Researcher: The target is an NlpC/P60 domain-containing protein from Alphaproteobacteria: MTTGDLQRKPIFLAARACVGCPFRHQGRIPATGLDCVGLIVHVATALRLGYFDRRDYRKIPGRRAISRAAEQAGFRPVAVSDRRAGDVVILRFGRTLEHAGILSDRGLVHACEKFGQVVEHRLDKDWVARITHIYAFPSIKEQD

The starting binder is a nanobody, numbered sequentially: EVQLVESGGGLVQAGGSLRLSCVASGITVSRAALAWYRQPPGNERDWVATIFRDDTAYADSVKGRFTVSRDNAKNTLYLQMNSLEPEDTATYYCWDLIREIWGQGTLVTVSS

Structure prediction before any mutation:
């Protein structure tokens, strides 16, 4: 495992711990609910990583509110082919706005409105096709 | 309702070892996502280690020296600290990741 992989393990472990937490629009507290940005904020806060917490994003299709906020906060873009467990993924989901999640060693962890909770599931070909951006958390060292 | 109580802190010489305990009530340690944090004097709390089910993770600064574990029968989380250094001096807290509940903390002082 590289240094970057070792630093990513705490990230996706923290995300996985949230599986089963309720979904809540604008939610930032695992016990009462998280939305997709709320999951990322929670994990980053718990691990003292850099993060973004924009609350002005909307459920309007086609906006880059989440991906722009991540870039402005110093998240480092990663090519989709170089994505690793512990990276943030931005997805286009049906006709909805950008969605965000955290990659894990088992697939994807995200707060899913359709299922009403944070879920972890395999990242199959249909899910991969929805990926628009991958970001590493700030301060992740990539060298061995 | 939910409580986390740390103990086992104290004064220890550099190079020494110490084992911290976190006794939980109102939650089941075997099912919880639990972590150790530390707050050095005059600084913010820093993450140290996490345990959830069979997975553990450690901060780089403690890897190889500290081990997190639990005793499910005693509903207790442990932090075994070896090869202690003065920079490990801090108040150590256990933390429930989901309920966002802290213990009161236990002070560890490492003298040279």
């Amino acid at each position: 495992m590289t240094t970057g992989d070792l630093q990513r393990k705490p990230i996706f472990l923290a995300a996985r711990a949230c599986v089963g937490c309720p979904f809540r629009h604008q939610g930032r507290i695992p016990a009462t609910g998280l939305d997709c940005v709320g999951l990322i904020v929670h994990v980053a806060t718990a691990l003292r990583l850099g993060y973004f917490d924009r609350r002005d994003y909307r459920k309007i299709p086609g906006r880059r509110a989440i991906s722009r906020a991540a870039e402005q906060a110093g998240f480092r873009p990663v090519a989709v082919s170089d994505r690793r467990a512990g990276d943030v993924v931005i997805l286009r989901f049906g006709r909805t706005l950008e969605h965000a999640g955290i990659l894990s060693d088992r697939g994807l962890v995200h707060a899913c409105e359709k299922f009403g909770q944070v879920v972890e599931h395999r990242l199959d070909k249909d899910w991969v096709a929805r990926i628009t951006h991958i970001y590493a958390f700030p301060s992740i060292k990539e060298q061995d | 309702e939910v409580q986390l109580v740390e103990s086992g802190g104290g004064l220890v010489q550099a190079g020494g070892s110490l084992r911290l305990s976190c006794v939980a009530s109102g939650i089941t340690v075997s099912r919880a996502a639990l972590a150790w944090y530390r707050q050095p004097p005059g600084n913010e709390r820093d993450w140290v280690a996490t345990i959830f089910r069979d997975d553990t993770a450690y901060a780089d600064s403690v890897k190889g020296r500290f081990t997190v574990s639990r005793d499910n029968a005693k509903n207790t989380l442990y932090l075994q600290m070896n090869s202690l250094e003065p920079e490990d001096t801090a108040t150590y807290y256990c933390w429930d990741l989901i309920r966002e509940i802290w213990g009161q903390g236990t002070l560890v002082t490492v003298s040279s």

Modeller: All structures and binding effects here are computed predictions, not experimental measurements.

Researcher: The first trial is L97R/E100I, in the binder's CDR3 loop. What happens?

Modeller: Leu97 rests against target Ala14, while Glu100 touches and hydrogen-bonds to target His42. With both replaced, predicted binding is weaker. No reliable pose emerges, and neither mutation can be singled out.

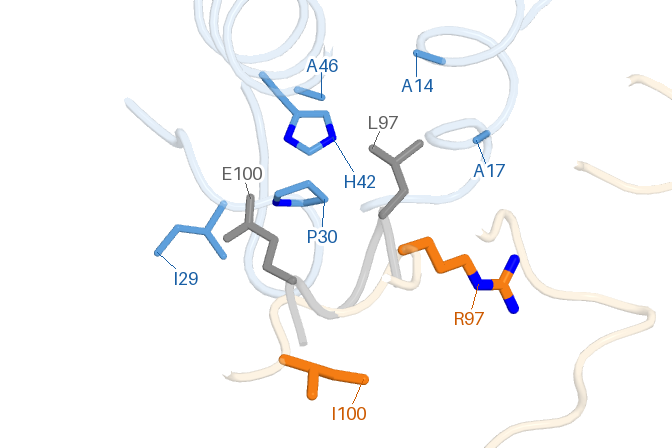
L97R/E100I is overlaid on the earlier pose near target Ala14 and His42, with old side chains gray, new ones orange and target residues blue. Only one of the repeated predictions is pictured each time, with dashes for its possible hydrogen bonds; only those that persist from model to model count as bonds in the text.

Researcher: What about E100S alone, replacing that partner of target His42?

Modeller: Predicted binding weakens. The binder's placement is uncertain, but serine may be too short to reach the surface that glutamate touches.

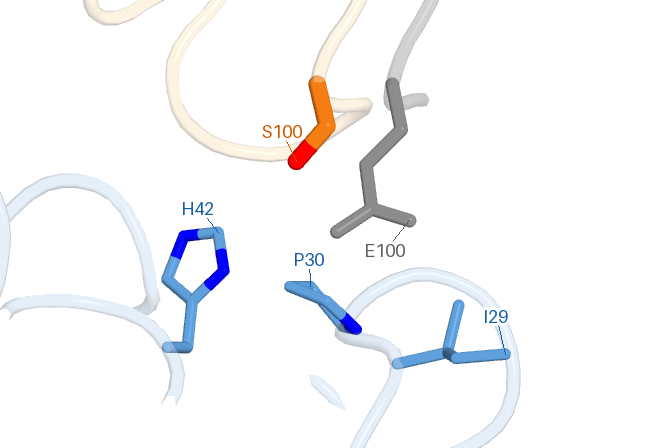
E100S is shown beside target Ile29, Pro30 and His42.

Researcher: And L97Y, changing the leucine on target Ala14?

Modeller: It gives weaker predicted binding, so the starting sequence remains the working design. There is no dependable pose, though tyrosine's shape or hydroxyl may suit this largely nonpolar patch poorly.

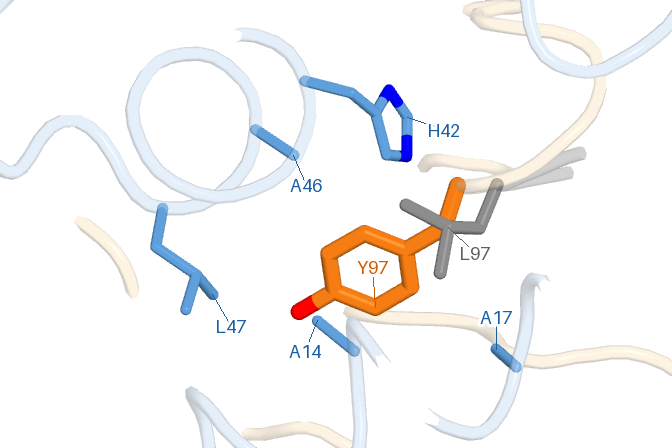
L97Y is shown among target Ala14, His42, Ala46 and Leu47.

Researcher: What does T56W do in CDR2?

Modeller: Thr56 hydrogen-bonds through its backbone to target Lys9. Predicted binding is stronger with tryptophan, which joins the working design. Trp56 keeps that bond and adds no steady contact, while binder Glu100 loses its hydrogen bond to target His42. The contacts do not explain the gain.

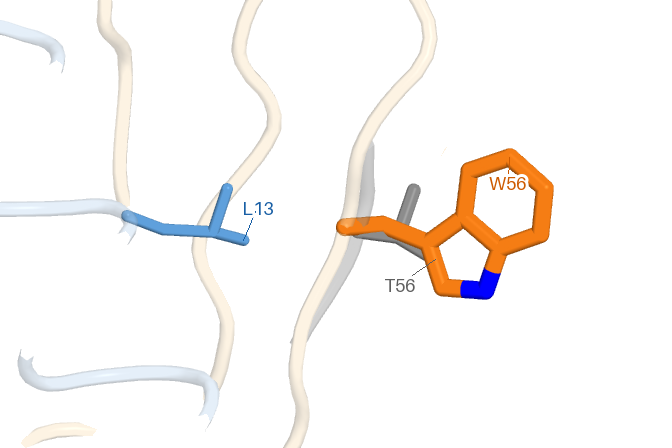
T56W is shown near target Leu13.

Researcher: How does T28L/D55E fare?

Modeller: Thr28, in CDR1, has no lasting contact with the target. Asp55, in CDR2, lies against target Leu13 and forms a salt bridge with Arg16. The pair strengthens predicted binding, and both are kept.

Glu55 has the same partners, and Leu28 also makes no steady contact. Binder Glu100 regains its bond to target His42, and binder Lys63 loses contact with target Leu6. Glutamate's extra reach may ease the salt bridge, but its effect is not isolated.

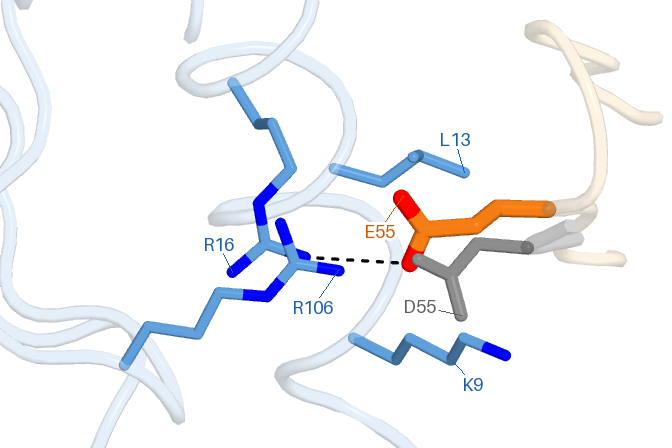
D55E is shown with target Lys9, Leu13, Arg16 and Arg106.

Researcher: What comes of R53P/W56T?

Modeller: Binder Arg53 has no regular target partner, and Trp56 makes the backbone bond to target Lys9. Predicted binding is much weaker, with no trustworthy pose. Reverting position 56 undoes an earlier gain, and proline may also distort CDR2 by restricting its backbone.

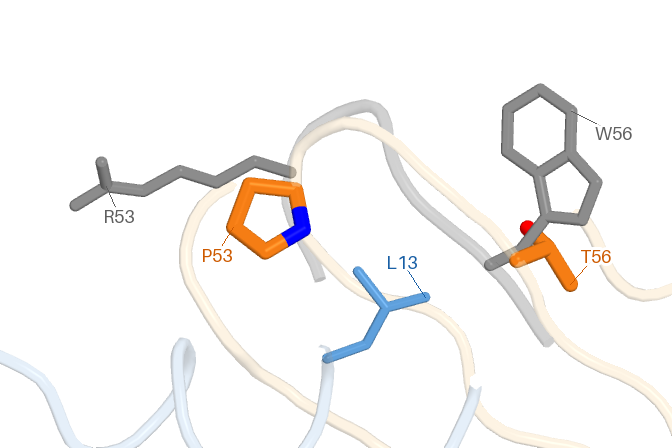
R53P/W56T is shown near target Leu13.

Researcher: And E55W/I98A?

Modeller: Glu55 touches target Leu13 and pairs with Arg16, while Ile98 in CDR3 nestles against target Ala17, Cys18, Cys21 and Pro30. The result is much weaker predicted binding. The new contacts are unclear, but tryptophan cannot make the salt bridge and alanine covers less surface, so either could contribute.

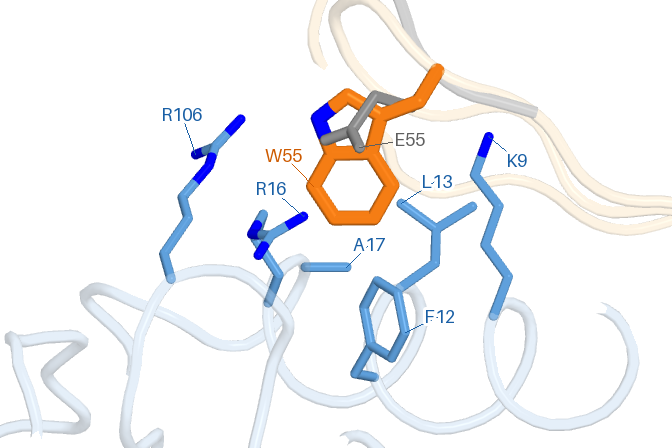
E55W is overlaid on the earlier pose near target Leu13, Arg16 and Arg106.

Researcher: Suppose only that isoleucine on the target's cysteine and proline patch changes, with I98E?

Modeller: Predicted binding is far weaker, and the binder has no settled placement. A likely reason is the cost of pulling a carboxylate out of water against a patch with no positive charge to pair with it.

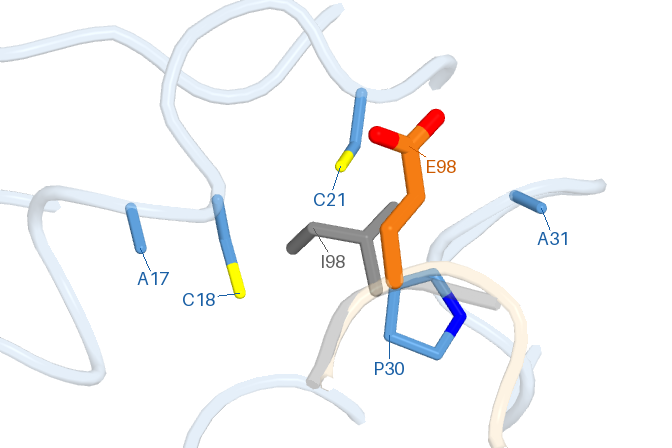
I98E is overlaid on the earlier pose beside target Cys18, Cys21 and Pro30.

Researcher: What about L97A/I98R?

Modeller: In the working design, Leu97 touches target Ala14 and its backbone hydrogen-bonds to target His42. Ile98 covers the same patch as before. Together the mutations make predicted binding much weaker, leaving no credible pose. Alanine may leave a gap at 97, but this trial cannot separate that from the effect of arginine.

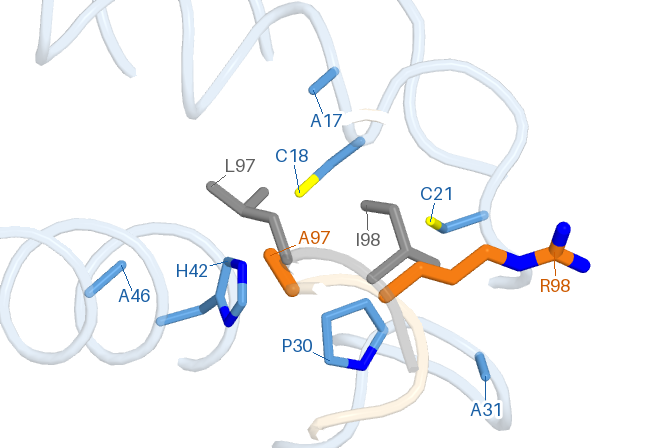
L97A/I98R is overlaid on the earlier pose near target Cys18, Cys21, Pro30 and His42.

Researcher: And L97W, at that same leucine by target Ala14 and His42?

Modeller: Predicted binding becomes much stronger, and Trp97 enters the working design. It keeps the backbone bond and now lies against target Ala14, His42, Ala46 and Leu47, although binder Glu100 loses its hydrogen bond to His42. The broad indole probably fills space that leucine leaves empty. Given the tyrosine result, an aromatic ring alone seems insufficient.

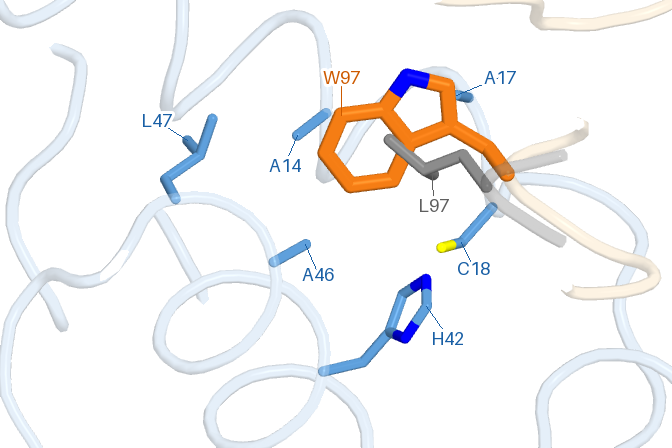
L97W is shown among target Ala14, His42, Ala46 and Leu47.

Researcher: What does F52Q/W56Y do in CDR2?

Modeller: Phe52 sits against target Leu13, Arg16 and Ala17, and Trp56 has its backbone bond to target Lys9. This variant has much weaker predicted binding and cannot be placed reliably. Polar glutamine may be a poor substitute for the flat phenyl ring, though losing Trp56 could matter too.

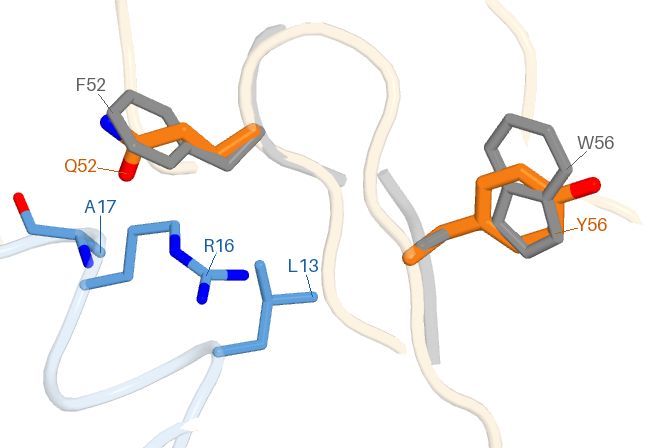
F52Q/W56Y is overlaid on the earlier pose beside target Leu13, Arg16 and Ala17.

Researcher: How about F52E/I98Y?

Modeller: Phe52 has those same partners. Ile98 now touches target Cys18, Cys21, Pro30 and Ala31, with a backbone-to-backbone hydrogen bond to Ala31. Predicted binding is again far weaker. Without a clear pose, a charge replacing the phenyl ring and an ill-fitting tyrosine are both plausible causes.

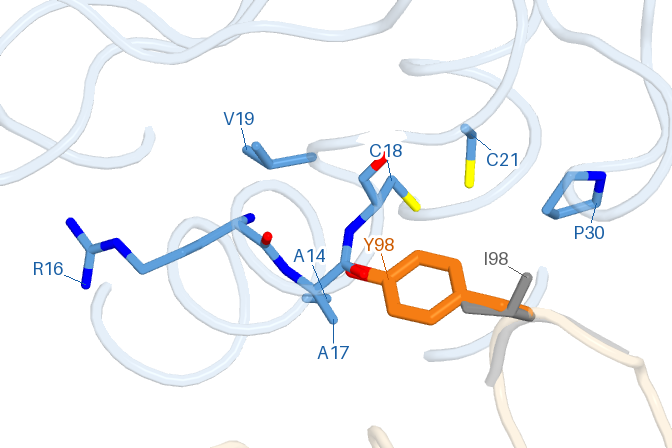
I98Y is overlaid on the earlier pose near target Ala17, Cys18, Cys21 and Pro30.

Researcher: What happens with E55D/I98L?

Modeller: Glu55 touches target Leu13 and now forms salt bridges with Arg16 and Arg106, close to the target's like-charged Asp105. Ile98 holds the contacts just described. Although both mutations are conservative, predicted binding is much weaker.

Asp55 pairs with target Lys9 and Arg16, still touching Leu13 and still near Asp105. Leu98 only grazes target Ala17, Cys21, Pro30 and Ala31. Binder Trp97 gains target Ala17 but loses its packing and backbone bond with His42. Leucine's different branching may unseat CDR3, though the shorter acid could share responsibility.

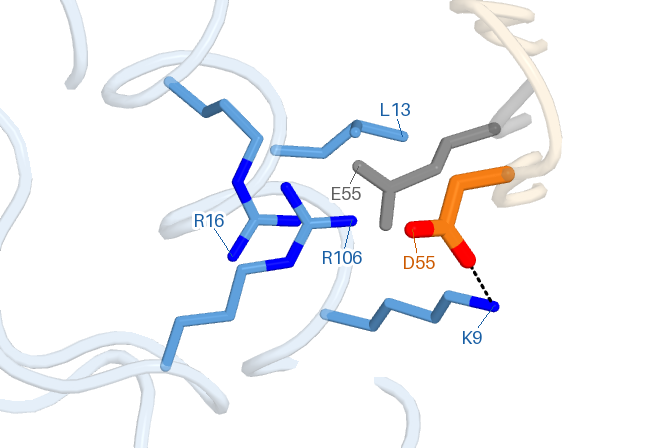
E55D is shown with target Lys9, Leu13, Arg16 and Arg106.

Researcher: And T50I/E100L?

Modeller: Thr50 in CDR2 touches target Leu13, and Glu100 lies against target Pro30 and His42. Predicted binding is stronger, so the working design takes both.

Ile50 meets target Ala14, and Leu100 meets target Ile29 and Pro30. Binder Trp97 adds hydrogen bonds to target His42 and the Ala14 backbone, and binder Asp46 gains packing against target Arg48. Meanwhile, binder Phe52 loses target Leu13, and Trp56 loses its bond to target Lys9. Better nonpolar contact may help seat Trp97, but neither mutation can take the credit alone.

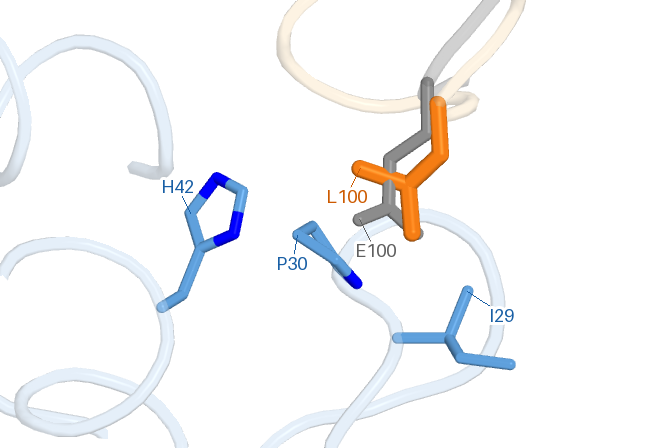
E100L is shown beside target Ile29, Pro30 and His42.

Researcher: What does I98R do on its own?

Modeller: Ile98 still contacts target Cys18, Cys21, Pro30 and Ala31. Predicted binding is essentially unchanged, and the working design keeps isoleucine.

Arg98 retains all those partners but Cys18, keeps the backbone bond to Ala31, and hydrogen-bonds to the backbones of target Ala17 and Val19. Binder Trp56 regains its bond to target Lys9, and binder Trp95 picks up target His42. Arginine's long stem probably supplies packing while its tip donates hydrogen bonds, which glutamate cannot do. This points toward L97A as the problem in L97A/I98R, although the surrounding sequence differs.

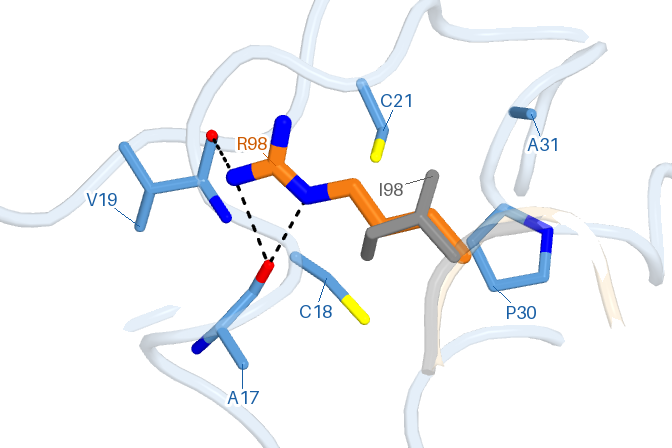
I98R is shown among target Ala17, Val19, Cys21, Pro30 and Ala31.

Researcher: Which design is best overall?

Modeller: The one carrying T28L/T50I/D55E/T56W/L97W/E100L, with a confidently modelled interface and much stronger predicted binding than the start: EVQLVESGGGLVQAGGSLRLSCVASGILVSRAALAWYRQPPGNERDWVAIIFRDEWAYADSVKGRFTVSRDNAKNTLYLQMNSLEPEDTATYYCWDWIRLIWGQGTLVTVSS

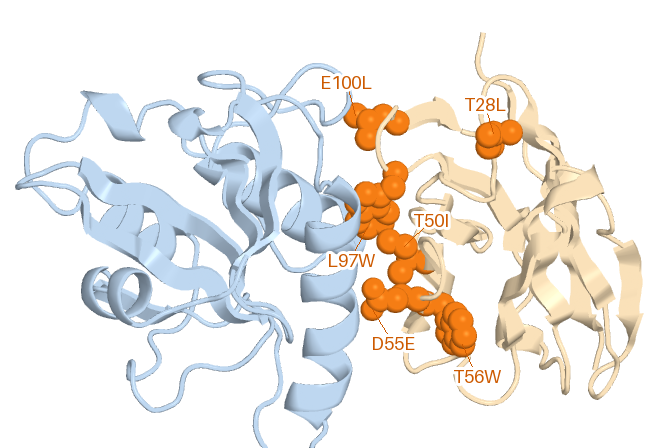
The final complex shows the target in pale blue and the binder in pale orange, with mutated side chains as orange spheres.

Researcher: So what does this target want from a binder?

Modeller: The predictions favor a closely fitted CDR3, with tryptophan at 97 against target Ala14, His42, Ala46 and Leu47. Position 98 suits isoleucine against target Cys21, Pro30 and Ala31, and tolerates arginine.

In CDR2, they favor Phe52 against target Arg16 and Ala17, Glu55 pairing with target Arg16 and Arg106, and Trp56, whose benefit is unexplained. Nonpolar Ile50 and Leu100 are favored together. The evidence for positions 52 and 55 likewise comes only from paired mutations.

Unvaried binder residues complete the modelled interface: Tyr37 and Trp95 meet target Ala46, Trp47 and Ala57 cover target Pro10, and acidic Glu44 and Asp46 pair with target Arg48.

The predictions disfavor tyrosine at 97, glutamate at 98 and serine at 100. They also disfavor the tested pairs that put alanine or arginine at 97, alanine, leucine or tyrosine at 98, a polar residue at 52, or proline at 53.